The target was the bacterial aliphatic sulfonates import ATP-binding protein SsuB: MSGARVRLEAVSIDLGGHTVLTDVSLDIPAGSFVAVVGPSGVGKTTLLRVLAGTVAALAGRIRIERPGDGSTPQIAFVFQEPRLLPWLRTWENVALDAPGASAAERRQRAEAALAAVHLPERVFTAWPRQLSGGMAQRVALARALVTEPDLLLLDEPFSAVDALTRLRLQDYLLELWERFGFTAMLVTHDVEEAVYLADRVVLLGGKPATVREQFAIELPRPRDRGDARLAALRARILAALDAQLTDQTALTHA

The starting design was a 64-residue minibinder: MKIEEIIKLIMKNMPPEMRKVFKKRYGIEIKDDEELKKQLYELLSKARNINMKIEKIYELVELL

Folding the sequences together gives this model.
């Protein structure tokens, strides 16, 4: 099953009386993996929130189209912090949005999702405070996946974990993406992460922000992090980030 | 899952300190579990999806 196709057509978004995003147009093919990069505070999280339906667009059109029967697409969100309720067990946190007619069925689905992110059974009943940061992020990922989403939105999902754990979580996310076929949009400040994971990297910039550039990542998977072609793509994207900051300053003084 | 079942799960083992957080955040004094259910229902029913529900509850958790 393919994921949802996502189209934004000239989308603008205001928050607190200020335009954060302006004239944003994107066409994200079903089942693809897109990364969004840009300066801190530029509007990356706002873009995810409008797709999640928690922020309304001021202008433009957003179409998120599920393949097949035309039903409403299932959209899941992974927060930067795991945001686990500390008084609920691991499986209970996942079960909050689990489908199922009975509590027993919802538990079974929650535990299956936890197994899918490679957590051992003894962790299912653990409290959030007993989890490493990497384990807590896998729980949050399982909570998102239990809904069987057509579109998975990830807001800097690996920024708070150590480097080795981050690499493992990236590989788990790719495994899940390949297995379940959802469309993924990941916001990150880590350009290396973006190039390793995505089919396309979208550069947001400006004030208010818009799409400045898009980079196709034409490397077959599995990708090797030591591949010189990844390093070259990272360098191009970093240069584009630096150039847009320099150009923005020059335009303001012109 | 129905909102009532989400609330039942959230309330299971909820620390008593959450009642004080409701008072700090909303000025609402929570005296018993029935009133807590009512306040959670009002809070979470305004959220259109699970992501909004998680955000609303976690804003209270951050005040613990």

The site on SsuB combined hydrophobic side chains (F77, F79, L85, W87, L96) with charged ones (R49, R83, E92, D97, R106, R143). The binder's helix 1 lay against target E92, L96 and R106, the following loop and helix 2 met target W87, and helix 4 ran from target T54 and F77 past R83 to W87. Every structure and binding effect described here was computed rather than measured. Each design was made from, and compared with, the best so far, called the reference.

As a result of K12L/N51L, predicted affinity decreased sharply. Binder K12 had formed a salt bridge with target E92, and N51, in helix 4, had rested on target F77. The mutant could not be placed reliably, so what either leucine did was unknown.

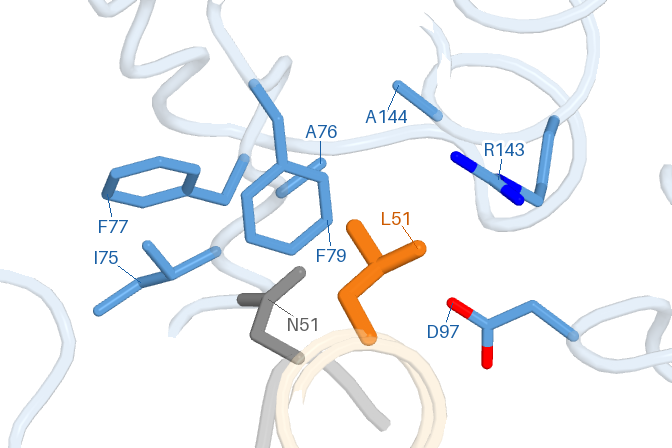
Binder N51L near target F77 and F79, with the old side chain gray, the new one orange and target residues blue. Here and below, any dashes link polar atoms that lie close in one sampled model; a bond that most other predictions lack is treated as absent in the text.

With E42K/I57A, the binder was predicted to bind much more loosely. Position 42, in helix 3, made no lasting target contact either way. In helix 4, I57 had touched target L85 and W87, whereas alanine reached only L85, making lost hydrophobic packing the likelier cause.

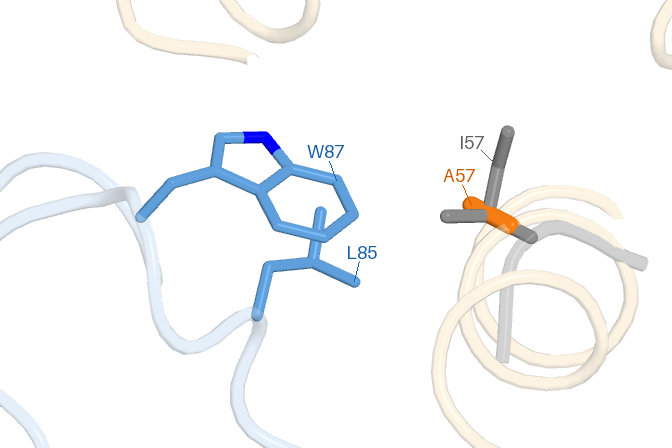
Binder I57A beside target L85 and W87.

K12Y/N51M was tried, and modelled binding dropped steeply. M51 added target T54 and F79 to its F77 contact, but Y12 gave up the bridge to target E92. Binder M1 also left target R106, while I10 lost its backbone hydrogen bond to target W87 and M14 its packing there. Together, these losses may have outweighed the gain.

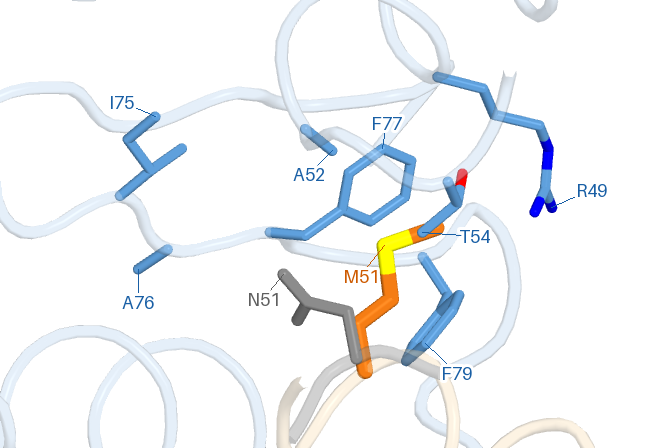
Binder N51M among target T54, F77 and F79.

For the modelled complex, M1W/M14F/P15Y/I50K was a strongly affinity-reducing change. Binder M1 had lain on target L96 and R106, M14 and P15 on W87, and I50 on L96 and D97. Three aromatics and a new charge might have been hard to accommodate, but no dependable pose emerged to show it.

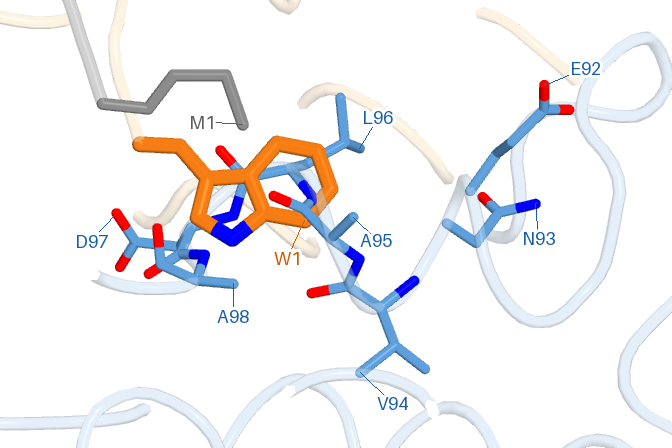
Binder M1W, laid onto the earlier design's pose, near target L96 and D97.

Predicted binding with M14W/N49L/M52K/E55Y worsened greatly. Leucine could not repeat the hydrogen bond from binder N49 to the target A52 backbone, nor tyrosine the salt bridges from E55 to target R49 and R83. The methionines that had touched target W87 and T54 changed too, and the uncertain placement left the cause unresolved.

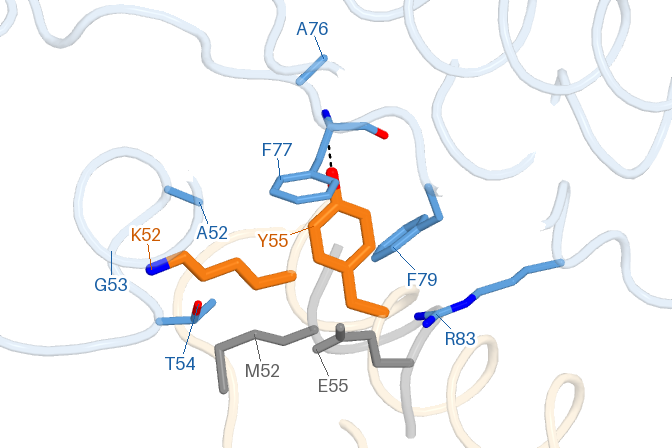
Binder E55Y and M52K near target T54, F79 and R83.

As a result of M14L/I57H, computed affinity fell a long way. Both original residues had contacted target W87, and I57 also L85. A polar histidine plausibly suited that greasy patch poorly, although the complex was too uncertain to confirm this.

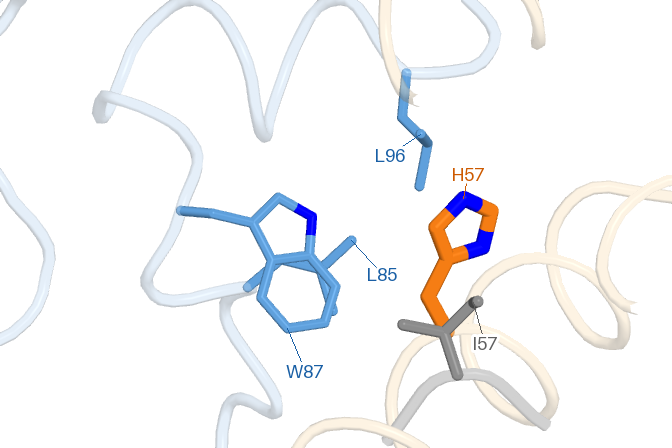
Binder I57H with target L85, W87 and L96.

As for K12L/I54L, the binder was expected to hold the target far more loosely. In helix 4, L54 kept the contact with target R143 and added L85 and L96, while L12 no longer engaged target E92. The extra packing did not make a better design, and the contacts alone did not explain so large a drop.

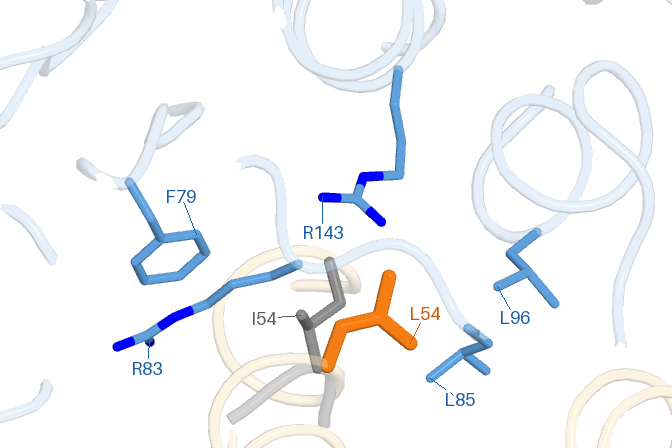
Binder I54L among target L85, L96 and R143.

When M52P/Y58I was tried, predicted binding dropped heavily. Binder M52 had sat against target T54, and Y58 against R83. Proline may have disturbed helix 4, and isoleucine offered the arginine no flat ring, but there was no trustworthy pose in which to check either idea.

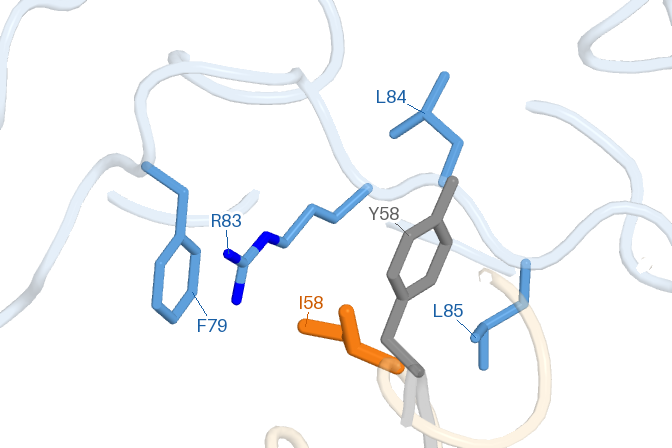
Binder Y58I near target R83, L84 and L85.

In the modelled complex, I6Q was an affinity-enhancing change. Binder I6, in helix 1, had only grazed target L96; glutamine hydrogen-bonded to that residue's backbone, and binder N51 gained a hydrogen bond to the target F77 backbone. The amide probably helped by satisfying a polar group that isoleucine could not. This design replaced the start as the reference.

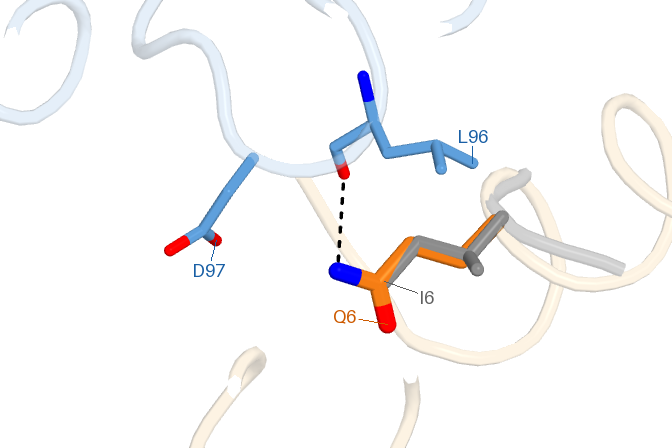
Binder I6Q beside target L96 and D97.

Computed binding with M1I/M52L/E55R/V61A worsened. Binder I1 added target D97 and L52 stayed on T54, while A61 kept target W87 but lost P86. R55 put a positive charge beside target R49 and R83, where glutamate had made salt bridges. That repulsion was the obvious suspect, though it was not tested alone.

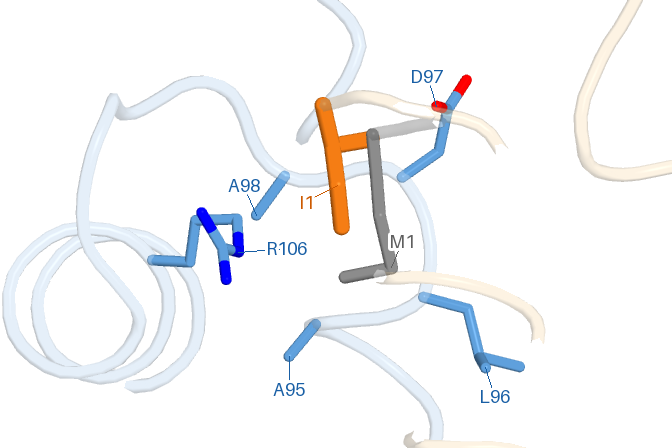
Binder M1I near target L96, D97 and R106.

As a result of M1I/I10M/I57W/Y58H, predicted affinity decreased markedly. Binder I1 again reached target D97, and H58 stayed on R83. M10 kept target L85 and the backbone bond to W87 but lost L96, as did binder I50, while W57 traded target W87 for L96. The bulky indole may have displaced its neighbours from that leucine.

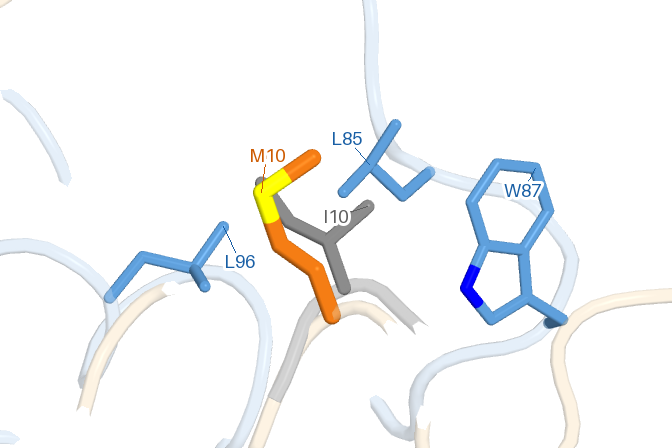
Binder I10M with target L85, W87 and L96.

With M1Q/K12Y, the binder was predicted to bind about as well as the reference. Q1 let go of target L96 and R106, and Y12 merely brushed target W87, L88 and E92. Binder K2 formed a new salt bridge with target D97, perhaps compensating. The bridge to E92 thus appeared dispensable in this setting.

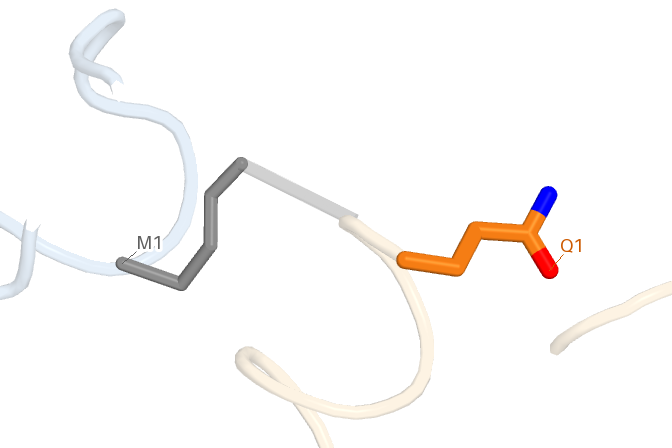
Binder M1Q, with the old binder laid onto the new pose and no target residue close enough to draw.

E5A/Y58M was tried, and modelled binding held roughly steady. Alanine removed the helix 1 salt bridge to target R106, and binder N51 lost its hydrogen bond to target F77. M58 kept target R83 and added L85, which may have offset those losses. The I6Q design remained the reference.

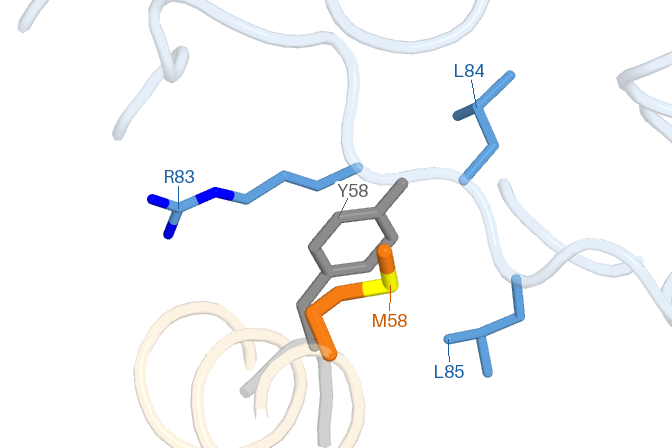
Binder Y58M beside target R83, L84 and L85.

For the binder on its target, N51A/Y58W was predicted to enhance affinity. A51 gave up the hydrogen bond to the target F77 backbone but nestled against both F77 and F79. W58 extended from target R83 onto L84 and L85. Either gain in nonpolar contact could have been responsible, and both mutations joined I6Q in the reference.

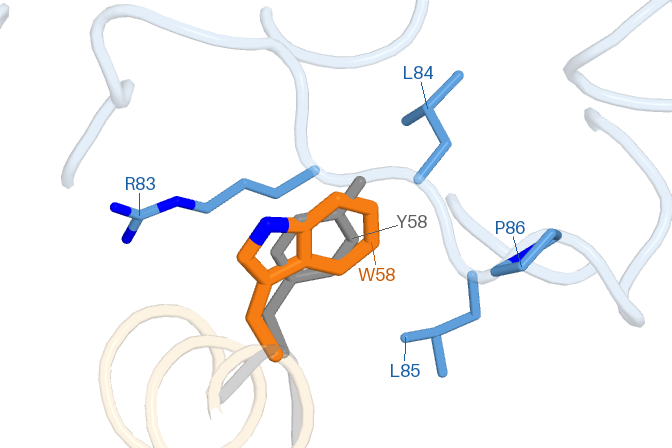
Binder Y58W with target R83, L84, L85 and P86.

Predicted binding with K8E/R48K/I50F/M52E improved. F50 retained target L96 and D97 and added R143, whose guanidinium could suit an aromatic ring. Loop residue K48 settled on target T54, where arginine had only skimmed G53; E52 stayed on T54, and E8 had no persistent target contact. Binder I54 gained target R83, while Q6 lost a hydrogen bond it had by then made to target D97. No mutation could be credited alone, and all four were carried forward.

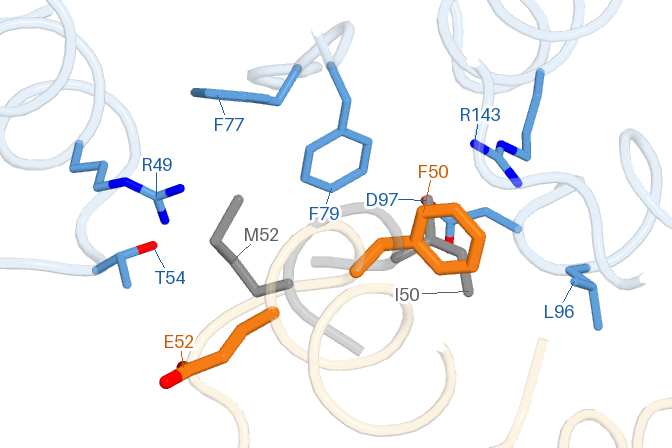
Binder I50F and M52E near target T54, L96, D97 and R143.

The best design overall, predicted to bind far better than the start, was I6Q/K8E/R48K/I50F/N51A/M52E/Y58W: MKIEEQIELIMKNMPPEMRKVFKKRYGIEIKDDEELKKQLYELLSKAKNFAEKIEKIWELVELL

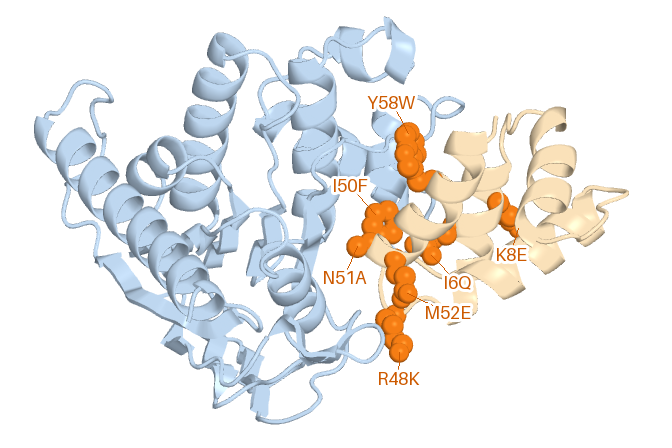
The whole final complex, with the target pale blue, the binder pale orange and side chains that differ from the start as orange spheres.

The predictions favored a largely hydrophobic face on binder helix 4: phenylalanine at 50 against target L96 and R143, a small residue at 51 against F77 and F79, isoleucines at 54 and 57, tryptophan at 58 along R83 and L84, and valine at 61 by P86 and W87. The preferences at 50, 51 and 58 came from combined mutations. Nonpolar binder L9 and I10 covered target L96, while M14, P15 and M18 gathered around target W87.

The favored polar residues were glutamine at 6 and asparagine at 49, both bonding to target backbone, and glutamate at 55, paired with target R49 and R83. The salt bridges from binder E5 and K12 looked more negotiable. The things to avoid, judging from designs predicted to bind worse, were a positive charge at 55, alanine, histidine or tryptophan at 57, proline at 52, and wholesale replacement of the residues around target W87, although each was tried only alongside other mutations.